The starting design was an antibody Fv placed against the UPF0235 protein CH333_01130, from Bacteria candidate phyla. Its light chain met the end of a helix, and its heavy chain faced the basic loop that follows. Nothing here rests on a binding measurement: structures and outcomes alike were computed.

Target sequence: MRITVRVIPRARKRDIKKQPDGSYKIKVLSPPIDGRANSEVIDVIAKEYGVKRSKVKIISGEKRREKVVEIQVR

Starting design: VH: EVQLLESGGGLVQPGGSLRLSCAASGFTLSSYDSSWVRQAPGKGLELVSDIDSNKPDGATYYSDSVKDRFTISRDDSKNTLYLQMNSLRAEDTAVYYCTVDSFTNTGYWGQGTLVTVSS VL: DIQLTQSPSSLSASVGDRVTITCRASQSLSRNGVTNLHWYQQKPGKAPKLLIYRVSSLQSGVPSRFSGSGSGTDFTLTISSLQPEDFATYYCQHDYYNTYTFGGGTKVEIK

Predicted complex (target, then binder):
């Protein structure tokens, strides 16, 4: 399944909020450099869906705030 | 062809140590999540430890029953998963299975290696 | 902590019988419309083999006589017509993020 996320890097606290359109707004602590923010996004989404991190892939927007994330069902 | 081959099991005294190995062939082990799952004789299955793929970071996880005594690791150059087992107890007696994405589409399991902890 | 309770712990049935195995969770397993409850078959001396994933999805290569159903806390594995090769122990399993648990197993014996 695919979802759209908007990422706010360098936040004070991690946060996730589901939007009315089914997308997510995600706050992460990491800077947007060296893939750390993307790793944190994957972890937040994995916990939200109760799946392993390897089942969550950023398939579009790896270097942008707006990302398409694929959650691979088993 | 995907294969997982466990080794390193055997008889050990309580308080002793063993190192289990799981040699993978036919795929790159570090690209997948790997686990050790054990089964005591005549009993059910129990997760021991998990290590994530290297992307994003190869994080490790342990069940409470083995935390601080067992260490999972992966040697990418040898395509091999390890379980270092220290301070072994009788309740650690089991067949230990190496698994790769065992709860996903791949479902790969080794044949197991027996660890017996007895005086 | 989520506990999985399987029933029965063992059963005997004849070839051709419909067999039903239940798995009950201590709390709901649903997360954002996804329920990570899976079924495994294990034959003596062999590693477990995945049969059903996410309640009702049949794993590739698994015969269609196997089916899964349920929701919330109550789940069922059904074998519509038991075959001699179905002699095995069956486990339900739940995963959440980096943790997972197995049920206690149900041993199926052929009369």
């Amino acid at each position: 399944m695919r979802i759209t996320v908007r990422v706010i890097p360098r936040a004070r606290k991690r946060d996730i909020k589901k939007q009315p359109d089914g997308s997510y707004k995600i706050k992460v602590l990491s800077p947007p450099i060296d893939g750390r923010a993307n790793s944190e996004v994957i972890d937040v989404i994995a916990k939200e869906y109760g799946v392993k991190r390897s089942k969550v892939k950023i398939i579009s927007g790896e270097k942008r705030r707006e990302k398409v994330v694929e959650i691979q069902v088993r | 062809e995907v294969q997982l081959l466990e080794s390193g099991g055997g008889l050990v005294q309580p308080g002793g140590s063993l190192r289990l190995s799981c040699a993978a062939s036919g795929f790159t082990l570090s690209s997948y999540d790997s686990s050790w799952v054990r089964q005591a004789p005549g009993k059910g299955l129990e997760l021991v430890s998990d290590i994530d793929s290297n992307k994003p970071d190869g994080a490790t996880y342990y069940s409470d029953s083995v935390k601080d005594r067992f260490t999972i690791s992966r040697d990418d150059s040898k395509n091999t998963l390890y379980l270092q087992m220290n301070s072994l107890r009788a309740e650690d007696t089991a067949v230990y299975y190496c698994t790769v994405d065992s709860f996903t589409n791949t479902g790969y399991w080794g044949q197991g290696t027996l660890v017996t902890v007895s005086s | 902590d989520i506990q999985l309770t399987q029933s029965p712990s063992s059963l005997s049935a004849s070839v051709g019988d419909r067999v039903t195995i239940t798995c009950r969770a201590s709390q709901s397993l649903s997360r954002n419309g996804v329920t990570n409850l899976h079924w495994y078959q294990q034959k003596p001396g062999k590693a477990p083999k995945l049969l059903i994933y996410r309640v009702s999805s049949l794993q590739s290569g698994v015969p269609s006589r196997f089916s899964g159903s349920g929701s919330g806390t109550d789940f069922t594995l059904t074998i519509s017509s038991l075959q001699p090769e179905d002699f095995a122990t069956y486990y339900c399993q739940h995963d959440y993020y980096n943790t997972y648990t197995f049920g206690g197993g149900t041993k199926v014996e052929i009369k």

Numbering is sequential along each chain, and residues without a heavy-chain or light-chain label belong to the target. Heavy-chain D50 and D52 formed salt bridges with K52 and R53, respectively, while heavy-chain D33 hydrogen-bonded to S54. Light-chain N32, N36, Y96 and Y97 lay along the stretch from D43 to R53, and light-chain R54 rested on the C-terminal V73 and R74. Each round mutated the incumbent, the best design up to that point.

Round 1 introduced light-chain Y97N, and predicted affinity was far lower. The CDR-L3 tyrosine had hydrogen-bonded to D43, packed against D43, A46, K47 and R53, and made a backbone hydrogen bond with G50. The mutant could not be placed reliably, probably because asparagine is too small to cover that surface.

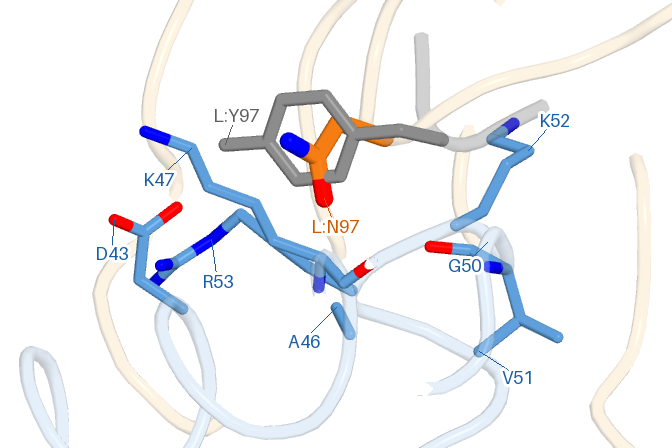
Light-chain Y97N near D43, A46, K47 and R53, with the old side chain gray, the new one orange and target residues blue. These views use one predicted model apiece and draw its polar contacts as dashes; the text counts only contacts that most of the models share.

In round 2, heavy-chain D33Y with light-chain Y97S also ranked far worse. The aspartate in CDR-H1 had touched K52 and S54, but no dependable arrangement emerged to show what replaced those contacts. Losing the light-chain tyrosine could alone account for the result.

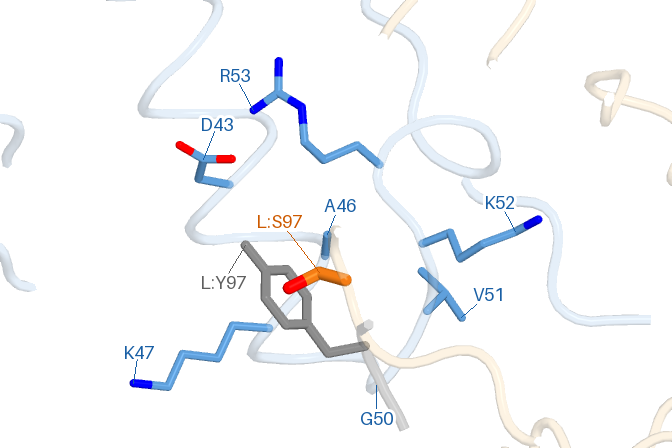
Light-chain Y97S beside D43, A46, K47 and R53.

With light-chain V34I in round 3, computed binding went up. Valine at this CDR-L1 position had made no persistent contact, whereas isoleucine packed against V73. The extra carbon apparently brought a hydrophobic neighbor within reach, and this design became the incumbent.

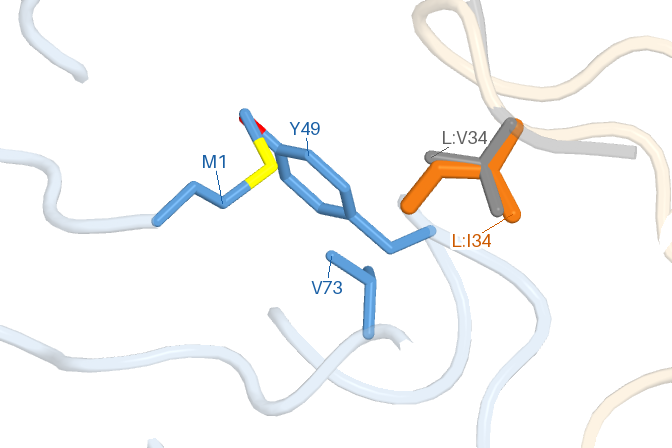
Light-chain V34I with M1, Y49 and V73.

Round 4 paired heavy-chain D50N and D101G, which came out behind in the prediction. The CDR-H2 salt bridge to K52 became a hydrogen bond, and glycine gave up the CDR-H3 salt bridges to K55 and R74. New contacts from light-chain R54 and Y96 evidently did not repay the removal of negative charge facing a basic surface.

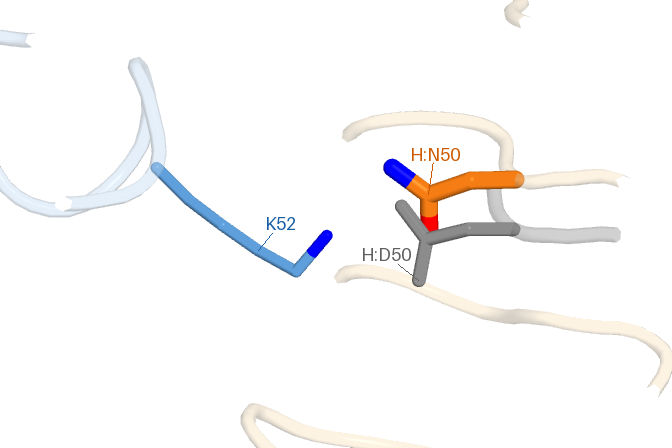
Heavy-chain D50N next to K52.

The predicted effect of heavy-chain D33E with light-chain Y97P, in round 5, was strongly negative. Again the model found no trustworthy placement. Glutamate preserved the charge, but proline removed the aromatic ring and constrained the backbone, making the light-chain mutation the likelier cause.

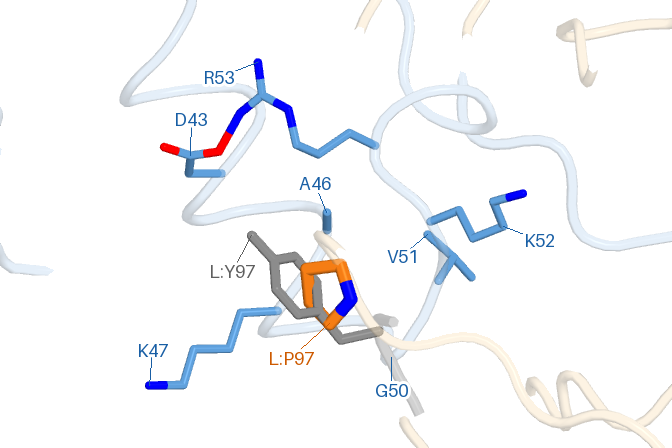
Light-chain Y97P near D43, A46, K47 and G50.

Round 6 combined light-chain N32Y and Y53S, and the design ranked better. The CDR-L1 asparagine had hydrogen-bonded to the E48 backbone and touched Y49; tyrosine hydrogen-bonded to E48 and packed against both residues. The framework serine relinquished most of the packing on R74, and light-chain Y100 lost a hydrogen bond to K52. Broader coverage of the helix end plausibly explained the gain, although neither mutation was tested alone. Both were carried forward.

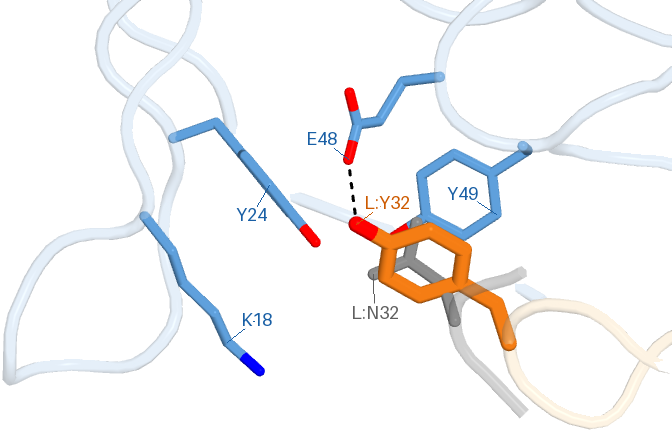
Light-chain N32Y with Y24, E48 and Y49.

Computed binding went down sharply in round 7, with heavy-chain N105G and light-chain Y32F. The CDR-H3 asparagine had hydrogen-bonded to K55 and the R74 backbone, whereas glycine only grazed R74. Phenylalanine preserved the packing on E48 and Y49 but lacked the hydroxyl to bond with E48. Either polar loss could have contributed.

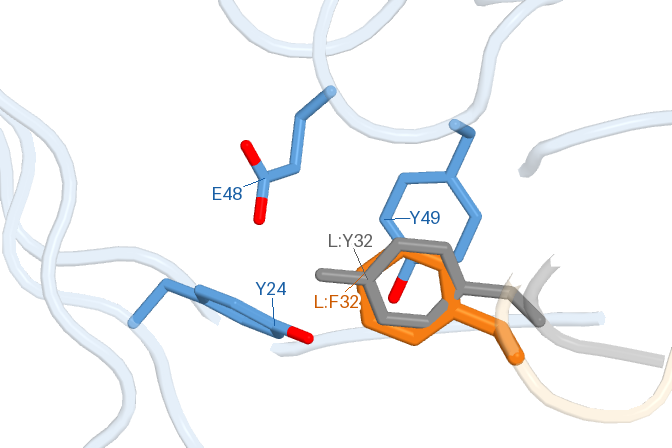
Light-chain Y32F against E48 and Y49.

Heavy-chain D57K and light-chain Y96F left predicted affinity essentially unchanged in round 8, and the incumbent stayed. Lysine abandoned a CDR-H2 salt bridge to R53, while phenylalanine lay against G50 as tyrosine had. That salt bridge and the tyrosine hydroxyl both appeared dispensable.

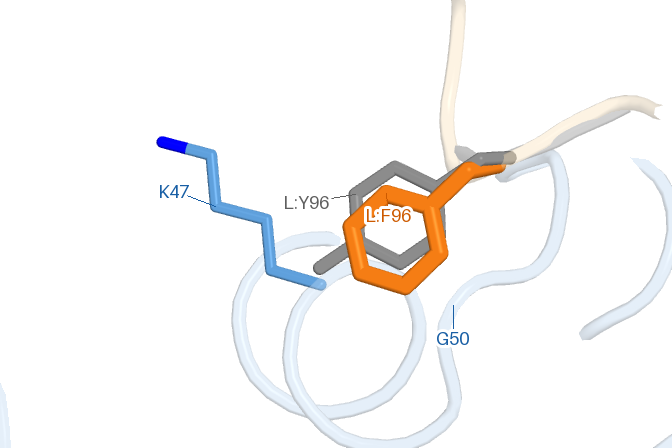
Light-chain Y96F beside K47 and G50.

In round 9, light-chain S30D ranked worse. Neither residue made a lasting contact with the target, so the contacts offered no explanation for this CDR-L1 result.

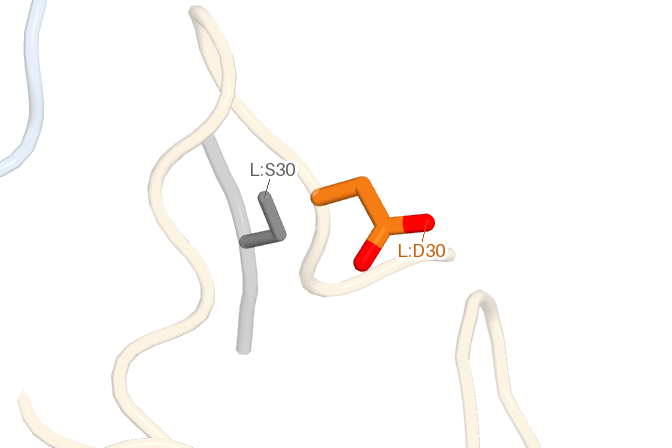
Light-chain S30D, with no target residue close enough to draw.

Round 10 brought heavy-chain F103I and light-chain D95E, which came out level in the prediction and were not retained. The CDR-H3 phenylalanine had packed against K55, K57, E70, I71 and Q72, and its backbone had bonded to Q72; isoleucine merely brushed R74. Glutamate traded packing on K52 for a faint contact with G50, and light-chain Y100 regained its hydrogen bond to K52. Why so much lost packing cost so little was unclear.

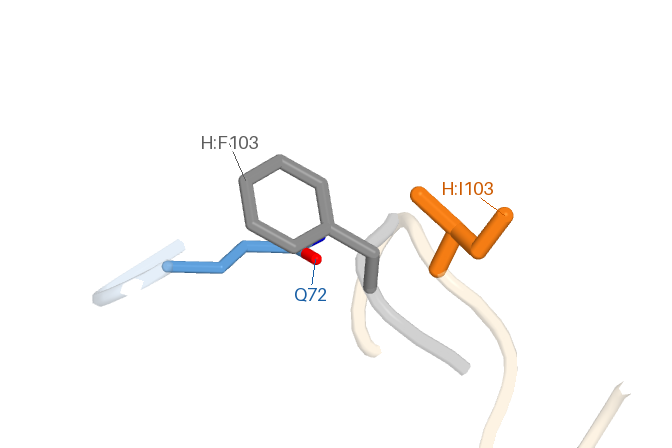
Heavy-chain F103I near Q72, with the old binder superposed on the new pose.

Predicted affinity was lower for light-chain Y96T and Y100Q in round 11. Threonine replaced ring packing on G50 with a hydrogen bond to its backbone, and glutamine largely withdrew from K52. Light-chain Y97 also lost its backbone bond to G50, although light-chain R31 gained packing on E48. Smaller polar residues seemed to fit this part of CDR-L3 less well than the rings.

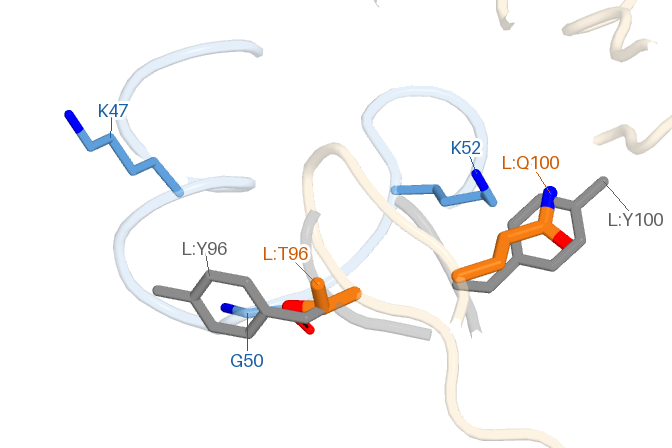
Light-chain Y96T and Y100Q with K47, G50 and K52.

Round 12 tested heavy-chain F103N with light-chain I34F, and the predicted effect was negative. Asparagine kept only marginal contact with K55 and Q72. The light-chain isoleucine had by then been packing against M1, V51 and V73, and phenylalanine exchanged M1 for Y49. Given round 10, lost heavy-chain packing was not a sufficient explanation; the polarity of asparagine or the bulk of the new ring may have mattered.

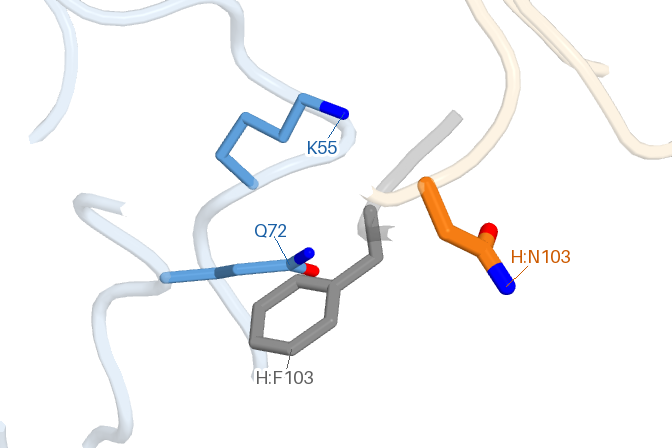
Heavy-chain F103N near K55 and Q72, with the old binder overlaid on the new pose.

Heavy-chain N105V, alone in round 13, came out behind in the prediction. Valine could not reproduce the amide's hydrogen bonds to K55 and the R74 backbone, and it made no sustained contact of its own. Together with round 7, this suggested a need for a polar side chain here.

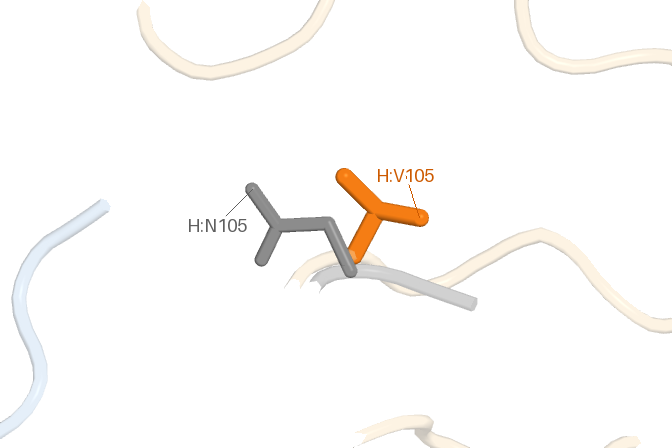
Heavy-chain N105V, with the old binder superposed on the new pose and no target residue within drawing range.

For heavy-chain G58S with light-chain S57N in round 14, predicted affinity was higher. The heavy-chain position stayed clear of the target before and after. In CDR-L2, serine had scarcely reached R74, whereas the longer asparagine packed against it and formed a hydrogen bond. This was the likelier source of the gain, though it was not isolated, and both mutations entered the incumbent.

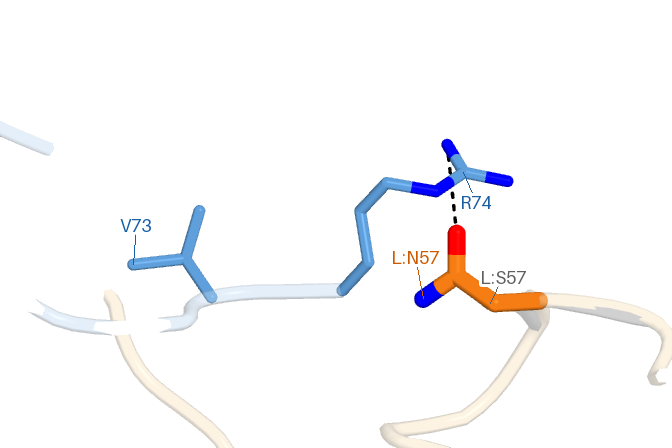
Light-chain S57N beside V73 and R74.

Round 15 made heavy-chain D101V, and computed binding went down. The aspartate had formed salt bridges with K52 and K55; valine only skimmed K55. Heavy-chain D50 picked up a salt bridge to K52 and light-chain R54 gained bonds to the C-terminal backbone, but packing was lost at I71, K52 and R74. As in round 4, a carboxylate seemed to suit this basic site.

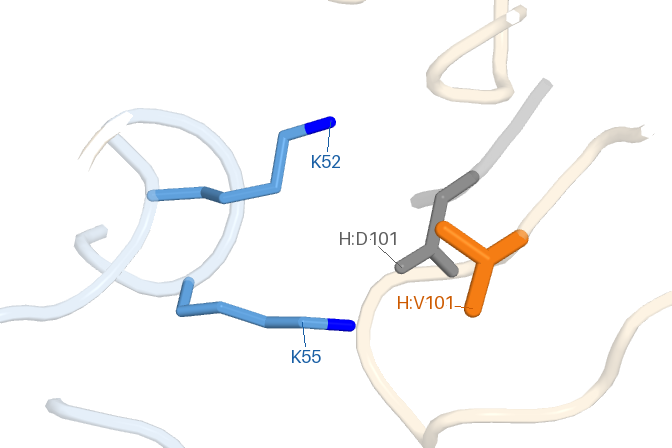
Heavy-chain D101V with K52 and K55.

Light-chain N36S and Y96L ranked far worse in round 16. Serine lost the CDR-L1 hydrogen bond to the G50 backbone, although leucine still packed on G50. The binder shifted and its salt bridges rearranged, with heavy-chain D52 moving from R53 to K52 and heavy-chain D101 releasing K52. Altering both neighbors of G50 may have unsettled the fit.

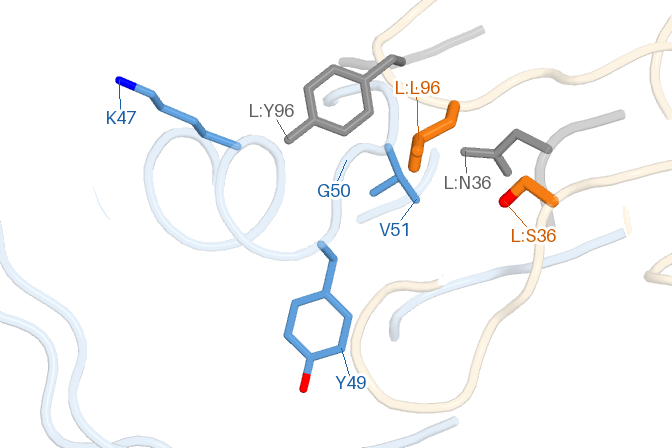
Light-chain Y96L and N36S around K47, Y49, G50 and V51.

In round 17, light-chain Y32H with N36V made no appreciable difference to the prediction, leaving the incumbent in place. Histidine retained the hydrogen bond to E48 and the packing on E48 and Y49. Valine lost the bond to G50, light-chain Y97 gained packing there, and heavy-chain D52 and F103 shed some contacts. The light-chain N36 bond therefore seemed inessential and was unlikely to explain round 16 alone.

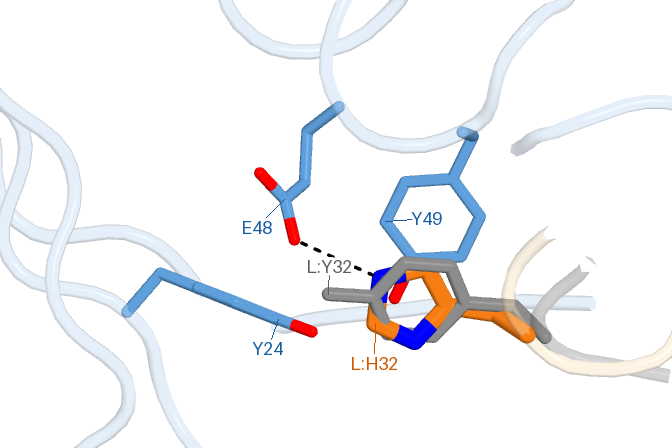
Light-chain Y32H against E48 and Y49.

The best design came from round 14 and carried light-chain N32Y, V34I, Y53S and S57N with heavy-chain G58S. It ranked far better than the start, and its interface was predicted with moderate confidence.

Final design: VH: EVQLLESGGGLVQPGGSLRLSCAASGFTLSSYDSSWVRQAPGKGLELVSDIDSNKPDSATYYSDSVKDRFTISRDDSKNTLYLQMNSLRAEDTAVYYCTVDSFTNTGYWGQGTLVTVSS VL: DIQLTQSPSSLSASVGDRVTITCRASQSLSRYGITNLHWYQQKPGKAPKLLISRVSNLQSGVPSRFSGSGSGTDFTLTISSLQPEDFATYYCQHDYYNTYTFGGGTKVEIK

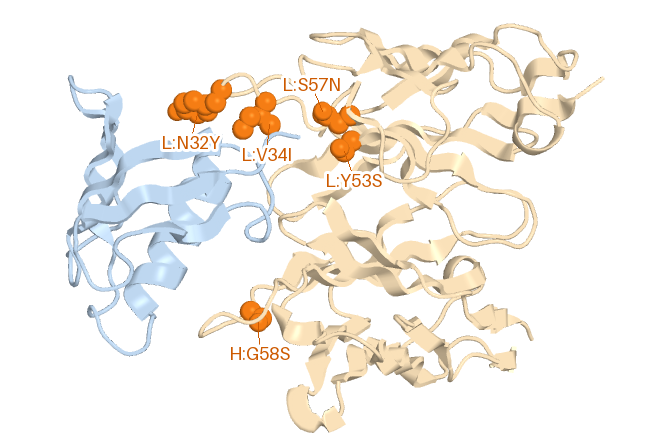
The final complex, with the target pale blue, the binder pale orange and side chains that differ from the start shown as orange spheres.

Overall, the predictions favored rings along the target's helix end. Light-chain Y97, lying across D43, A46, K47 and R53, appeared most important, since every design lacking it failed to find a reliable placement. Paired mutations also pointed to a hydrogen-bonding ring, tyrosine or histidine, at light-chain 32 against E48 and Y49, and to an aromatic residue at light-chain 96 over G50. The patch formed by M1, V51 and V73 was best served by isoleucine at light-chain 34.

Along the basic loop and C-terminus, the predictions favored aspartate at heavy-chain 101 for K52 and K55, asparagine at heavy-chain 105 for K55 and R74, and probably asparagine at light-chain 57 for R74. They argued against replacing the heavy-chain pair with valine or glycine, shrinking the CDR-L3 rings, or placing aspartate at light-chain 30. Heavy-chain D57 and F103 and light-chain N36 appeared more negotiable, as each could be replaced in some combination without a clear predicted cost.